# Nanobody design against elongation factor 1-beta

The target is elongation factor 1-beta from a Thermoplasmata archaeon.

Target sequence: MGEVVALIRVMPKDILDEAGMEKLKSRIEGRIKEPARLERMEVKDIAFGIKAINVTVVVPDAAGGADLVAESLSKIDEVESAEVVDVGRL

Starting nanobody, numbered sequentially along the chain rather than by an antibody scheme: EVQLVESGGGLVQTGGSLRLSCTASGSTIISYVTGWYRQVPGTQYELVAGIYKDGRLIYEDSVKGRFTISRDNAKNTLYLQMNSLKPEDTGMYYCAGLNIRIVYLSWGQGTQVTVSS

Computed backbone of the complex, before any changes:
């Protein structure tokens, strides 16, 4: 049974301050449930002080697993988009 | 993709004023986080001022109180009013627009601002 590591880029709707970014990280953590697991989050500068969160998750090698996580993250109120930008097998 | 064209740069004396314009085409400016960057050749780009999608404004500390960013949605145009200009404001000024949805940053060609002593 293989696993896939996926990189999901989470974009906020607009600029967030430090407290807003910490709240967003917490909401991301709360949305990642078995069989997915969160491996890492990394904050990336984009432009105009707007930052993205690059979220690394591991999911079972099943069709649509990473996309389901991304869809869940995209439903967070302050999130503009959550897109799978890279995928690799473990 | 939005296309951005700057105008209004030029040579001005210390203490003078200029108004930069940035006309957008191909998309509406209100769909973007927009603003102005500047660069002295050989240095990094510096954010000068921006307008977020919710209308909040941001200014670099060194221009705060002297520069005013605004937009005219009917003309699809972004403005930068620059007052009390100093020689250190000299540089190439670029209009920029961020499409947050697709994470794409568009730049204009730039307009030169030169402030003489």

All structures and effects on binding here are predictions, presumably reasonable ones, and none has been measured.

## 1. L105->S

In the starting design, CDR3 residue L105 rests against the target's A47. The serine variant is far inferior by the score, and the model finds no convincing way to dock it. A small polar side chain probably cannot replace leucine's hydrophobic cover here. The starting design remains the current lead.

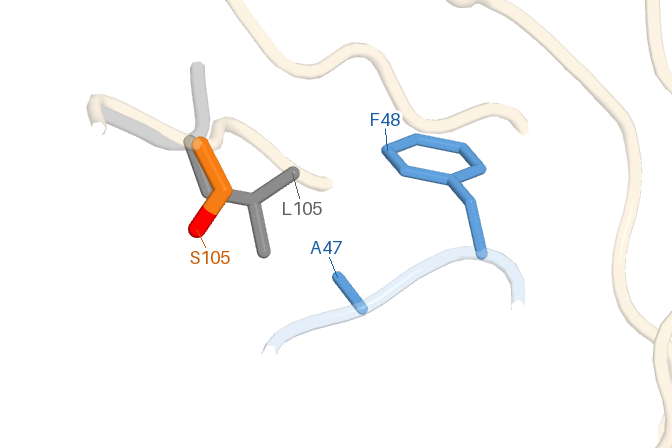
L105->S beside target A47 and F48, with the old side chain in gray, the new one in orange and target residues in blue. In every panel, a dashed line is a polar contact in that particular model; the text counts only contacts that most of the models share.

## 2. I102->T

I102, also in CDR3, only grazes target R9. By the score, threonine is superior, and this variant becomes the current lead. T102 touches R9 just as lightly, while binder K53 loses a backbone hydrogen bond to target D14. The contacts do not explain the gain, though a polar residue may suit a largely exposed position.

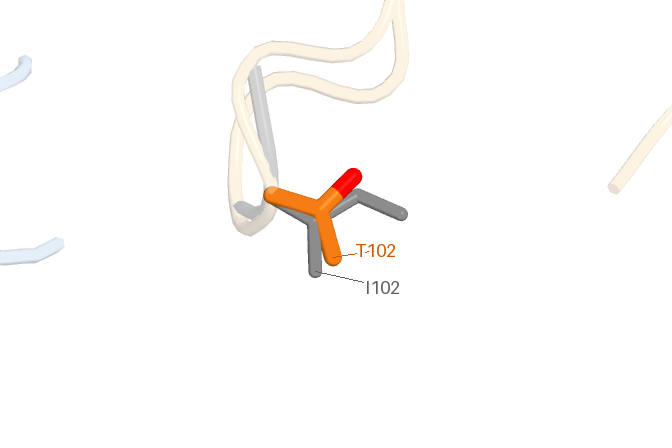
I102->T, with no target residue near enough to be drawn.

## 3. A96->W

A96, at the base of CDR3, makes glancing contact with target F48. Tryptophan gives a far inferior score. No reliable binding pose emerges, likely because the indole ring crowds the space that F48 needs.

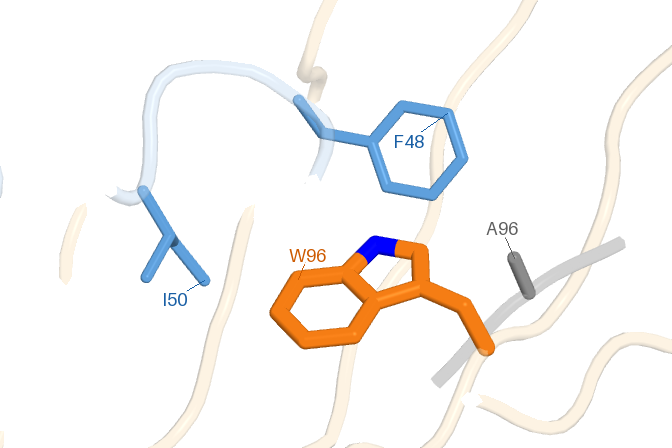
A96->W with target F48 and I50.

## 4. I100->T

CDR3 residue I100 lies against target M11, I50 and E80. This mutation leaves the score about level, so isoleucine stays. Threonine keeps only M11, but binder K53 gains a salt bridge to target E80, and binder R101 a backbone hydrogen bond to target S81. These polar contacts may offset the lost packing.

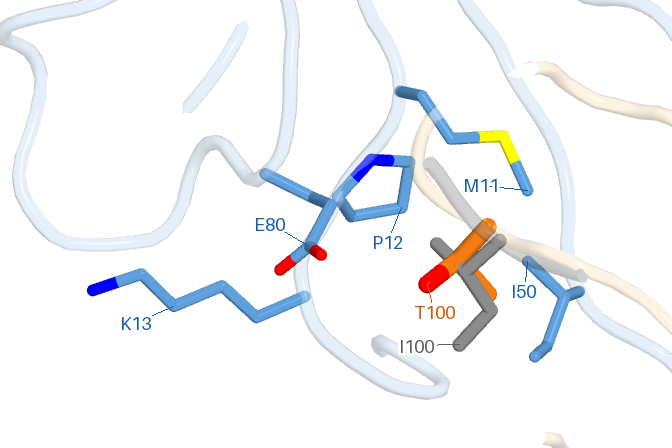
I100->T among target M11, P12, K13, I50 and E80.

## 5. K53->R

In the current lead, CDR2 residue K53 has no consistent contact with the target. The arginine variant proves superior by the score and takes over as the current lead. R53 forms a salt bridge with target E80 and a hydrogen bond to the backbone of target K13. Its long, multi-donor side chain probably serves both partners more easily than lysine can.

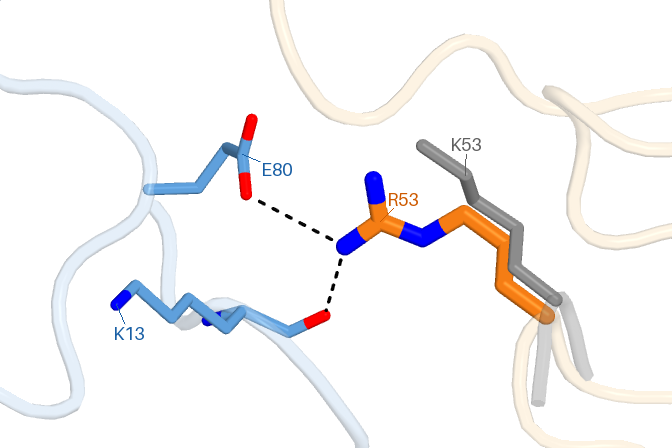
K53->R with target K13 and E80.

## 6. Y104->T

Y104 sits in CDR3 without any lasting target contact. The score hardly moves with threonine, and the mutation is not kept. T104 is equally detached, suggesting that this side chain contributes little to the interface.

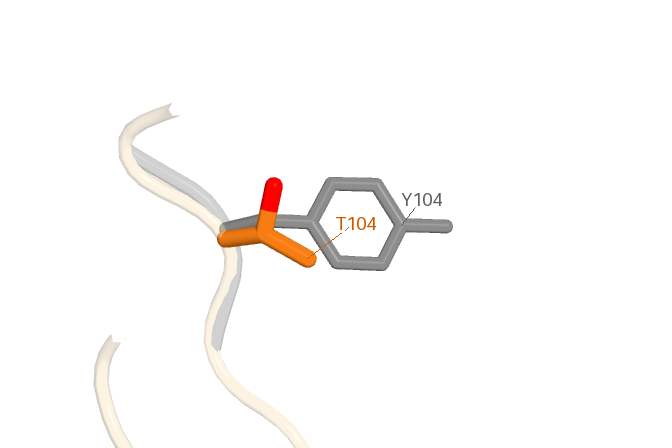
Y104->T, with no target residue within drawing range.

## 7. R101->K

CDR3 residue R101 leans on target E80 and forms a salt bridge with it. Lysine scores about the same, so the current lead keeps arginine. K101 preserves both interactions, and either long, positive side chain appears adequate.

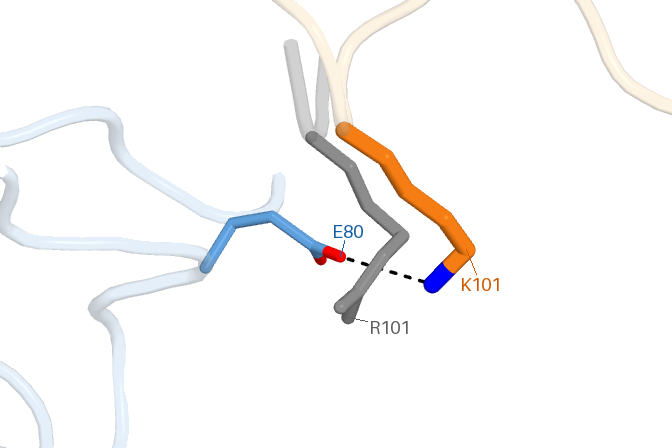
R101->K next to target E80.

## 8. L98->K

L98 in CDR3 presses against target I46 and F48. With lysine, the design is far inferior by the score. The model cannot place it on the target with confidence, plausibly because burying a charge against this hydrophobic patch is costly.

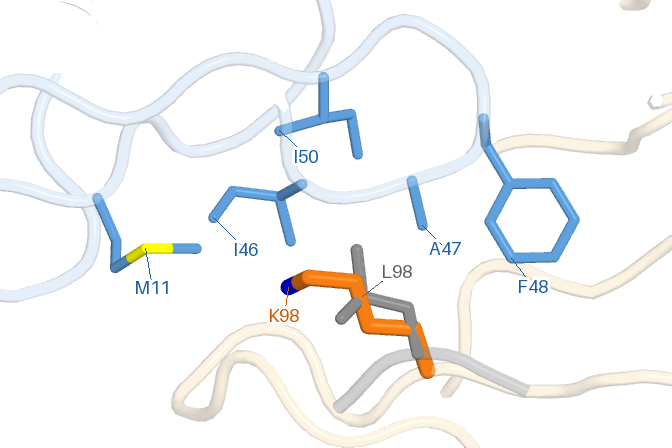
L98->K with target M11, I46, A47, F48 and I50.

## 9. R53->L

The CDR2 arginine carried forward from variant 5 links the target's K13 backbone and E80 side chain. Leucine is inferior by the score, and R53 stays. L53 merely brushes K13. It offers neither charge nor side-chain hydrogen bonds, which supports the idea that arginine's polar contacts account for its advantage.

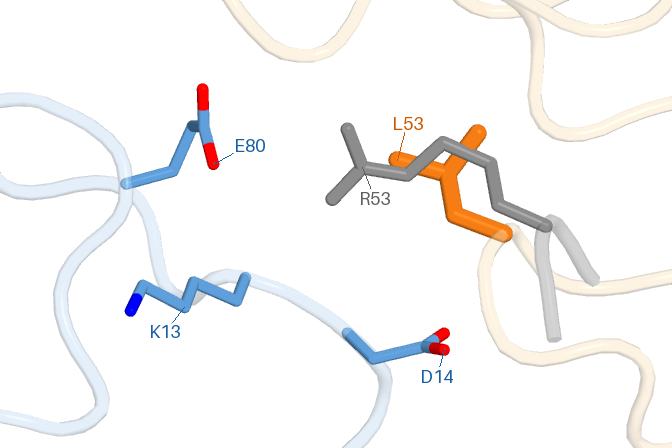
R53->L near target K13, D14 and E80.

## 10. Y52->W

CDR2 residue Y52 nestles against target I15 and I50 and hydrogen-bonds to the backbone of target F48. The score rates the tryptophan variant far inferior. W52 keeps the same partners, so the contacts alone do not account for the drop. The larger ring may reach them only with strained geometry.

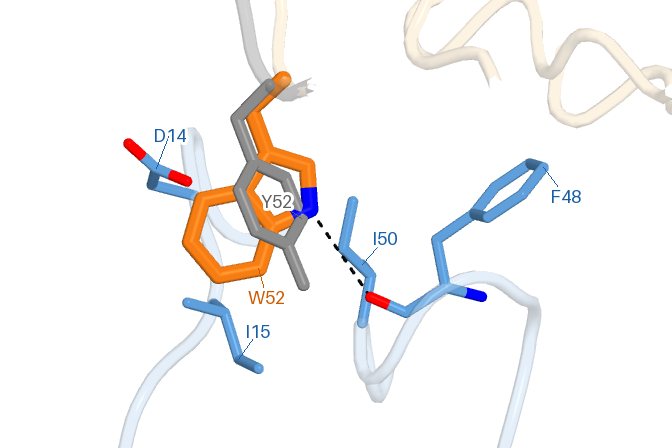
Y52->W with target D14, I15, F48 and I50.

## 11. I100->V

I100 of CDR3 still touches target M11, I50 and E80. Shortening it to valine makes no real difference to the score, and the current lead is unchanged. V100 retains only E80. Together with the threonine variant, this suggests that the position tolerates smaller beta-branched residues and that its full packing is dispensable.

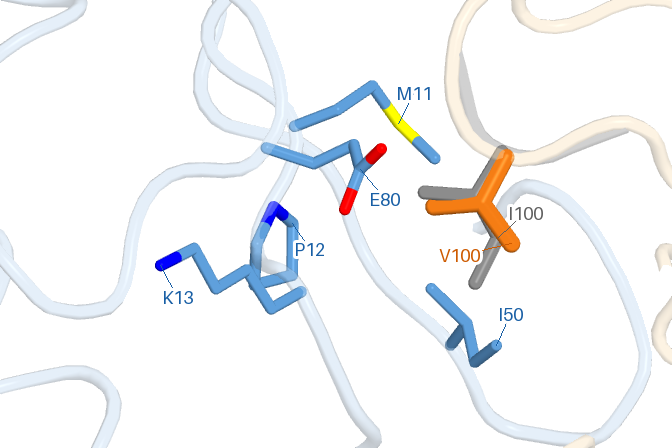
I100->V among target M11, P12, K13, I50 and E80.

## 12. V103->A

V103 in CDR3 sits against target R9, M11 and I46. Alanine is superior by the score, making this the current lead. A103 keeps the same neighbours, and the surrounding loop gains contacts: L98 reaches target I50, R101 hydrogen-bonds to the backbone of target E80, and the T102 backbone bonds to target R9. Binder I100 loses target M11. The smaller side chain probably lets CDR3 settle closer to the target's strands.

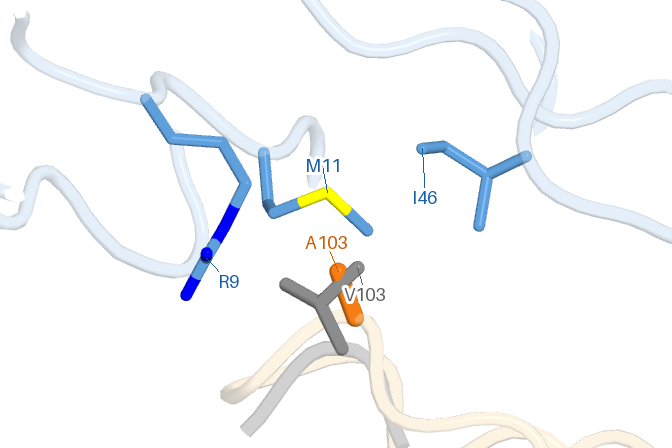
V103->A against target R9, M11 and I46.

## 13. L98->I

CDR3 residue L98 now covers target I46, F48 and I50. Its isomer isoleucine turns out inferior by the score and is not adopted. I98 keeps those partners and adds target A47. Binder I58 and A96 also gain packing against target F48, while binder A103 loses target I46. More contacts need not mean a better fit: branching nearer the backbone may disturb how the loop sits.

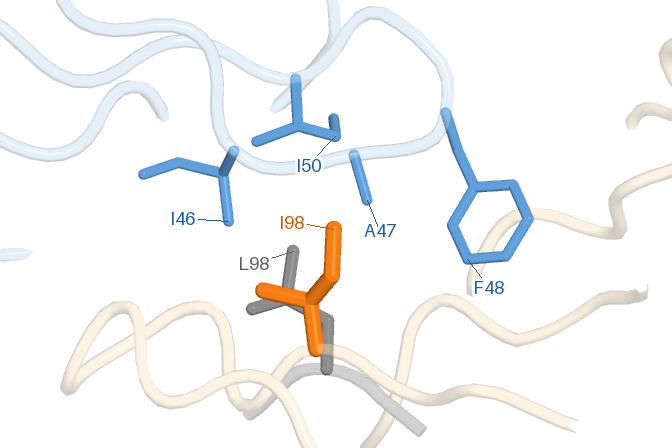
L98->I with target I46, A47, F48 and I50.

## 14. T34->V

T34 in CDR1 only skims target F48. The valine variant is essentially tied with the current lead by the score, so threonine remains. V34 is similar in shape and just as marginal a contact, so replacing the hydroxyl with a methyl seems to matter little.

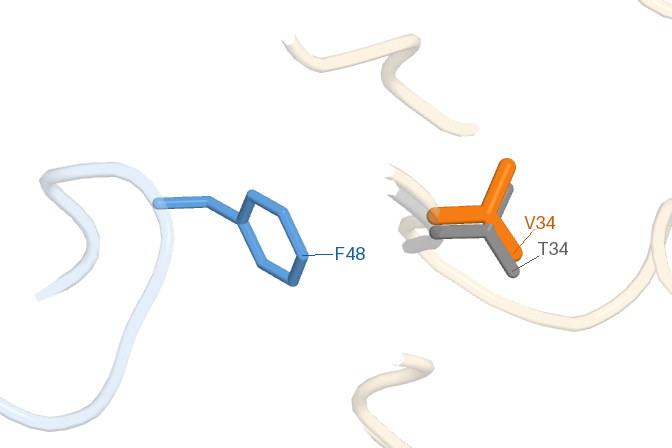
T34->V near target F48.

## 15. V33->I

CDR1 residue V33 fits against target F48 and I50. Isoleucine brings no appreciable change in score and is not carried forward. I33 holds both contacts, while binder A96 gains packing on target F48 and binder Y52 loses target I50. The extra carbon appears only to redistribute the packing.

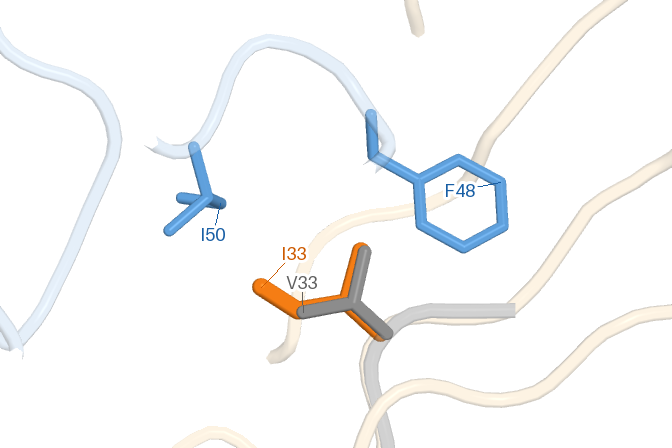
V33->I with target F48 and I50.

## 16. V33->T

Here the same CDR1 valine, in contact with target F48 and I50, becomes threonine. By the score the two are comparable, and valine stays. T33 keeps F48 but not I50, and binder I100 regains target M11. A hydroxyl seems acceptable when the side chain keeps valine's size and shape.

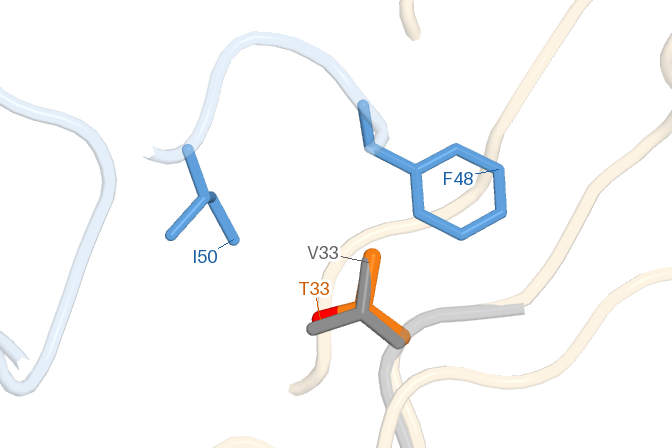
V33->T with target F48 and I50.

## 17. V33->W

This mutation puts tryptophan in place of V33, next to target F48 and I50. The result is far inferior by the score, leaving the current lead in place. W33 still touches both, and binder R101 gains a salt bridge to target E83. However, binder Y52 loses target I50, and binder R53 and R101 lose their hydrogen bonds to the target backbone at K13 and E80. The bulky ring likely pushes the neighbouring loops out of position.

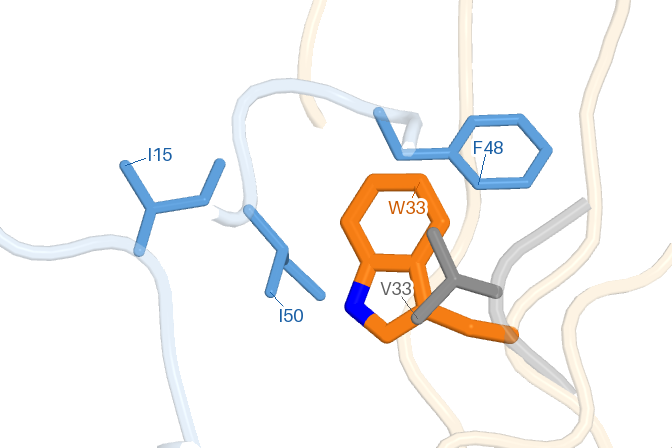
V33->W with target I15, F48 and I50.

## Final design

The best design is variant 12, which carries I102->T, K53->R and V103->A. It is far superior to the starting nanobody by the score, and its interface is predicted with confidence.

Final sequence: EVQLVESGGGLVQTGGSLRLSCTASGSTIISYVTGWYRQVPGTQYELVAGIYRDGRLIYEDSVKGRFTISRDNAKNTLYLQMNSLKPEDTGMYYCAGLNIRTAYLSWGQGTQVTVSS

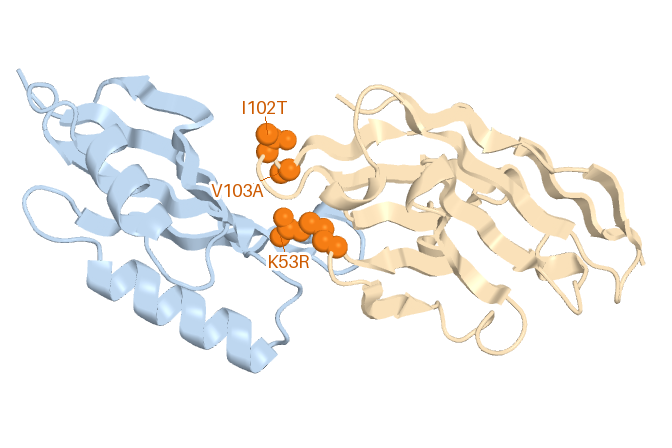
The final complex, with the target in pale blue, the binder in pale orange and the side chains that differ from the start as orange spheres.

## What this target wants from a binder

The predictions favor a snug, mostly hydrophobic fit around the target's I46, A47, F48 and I50. On the binder, this means leucine at 98 and 105, tyrosine at 52, alanine at 96 and a compact beta-branched residue at 33. Framework residues Y37 and L47 also enclose target F48, though neither is varied here.

Around this core, the model prefers positive charge facing target E80: arginine at binder position 53, where it also reaches the target's K13 backbone, and arginine or lysine at 101. Alanine at 103 and threonine at 102 suit the stretch of CDR3 beside target R9. Binder positions 34, 100 and 104 tolerate the substitutions tried.

The changes predicted to weaken binding most are tryptophan at binder position 33, 52 or 96, lysine at 98 and serine at 105. Leucine at 53 and isoleucine at 98 are also disfavored, the latter despite making additional contacts.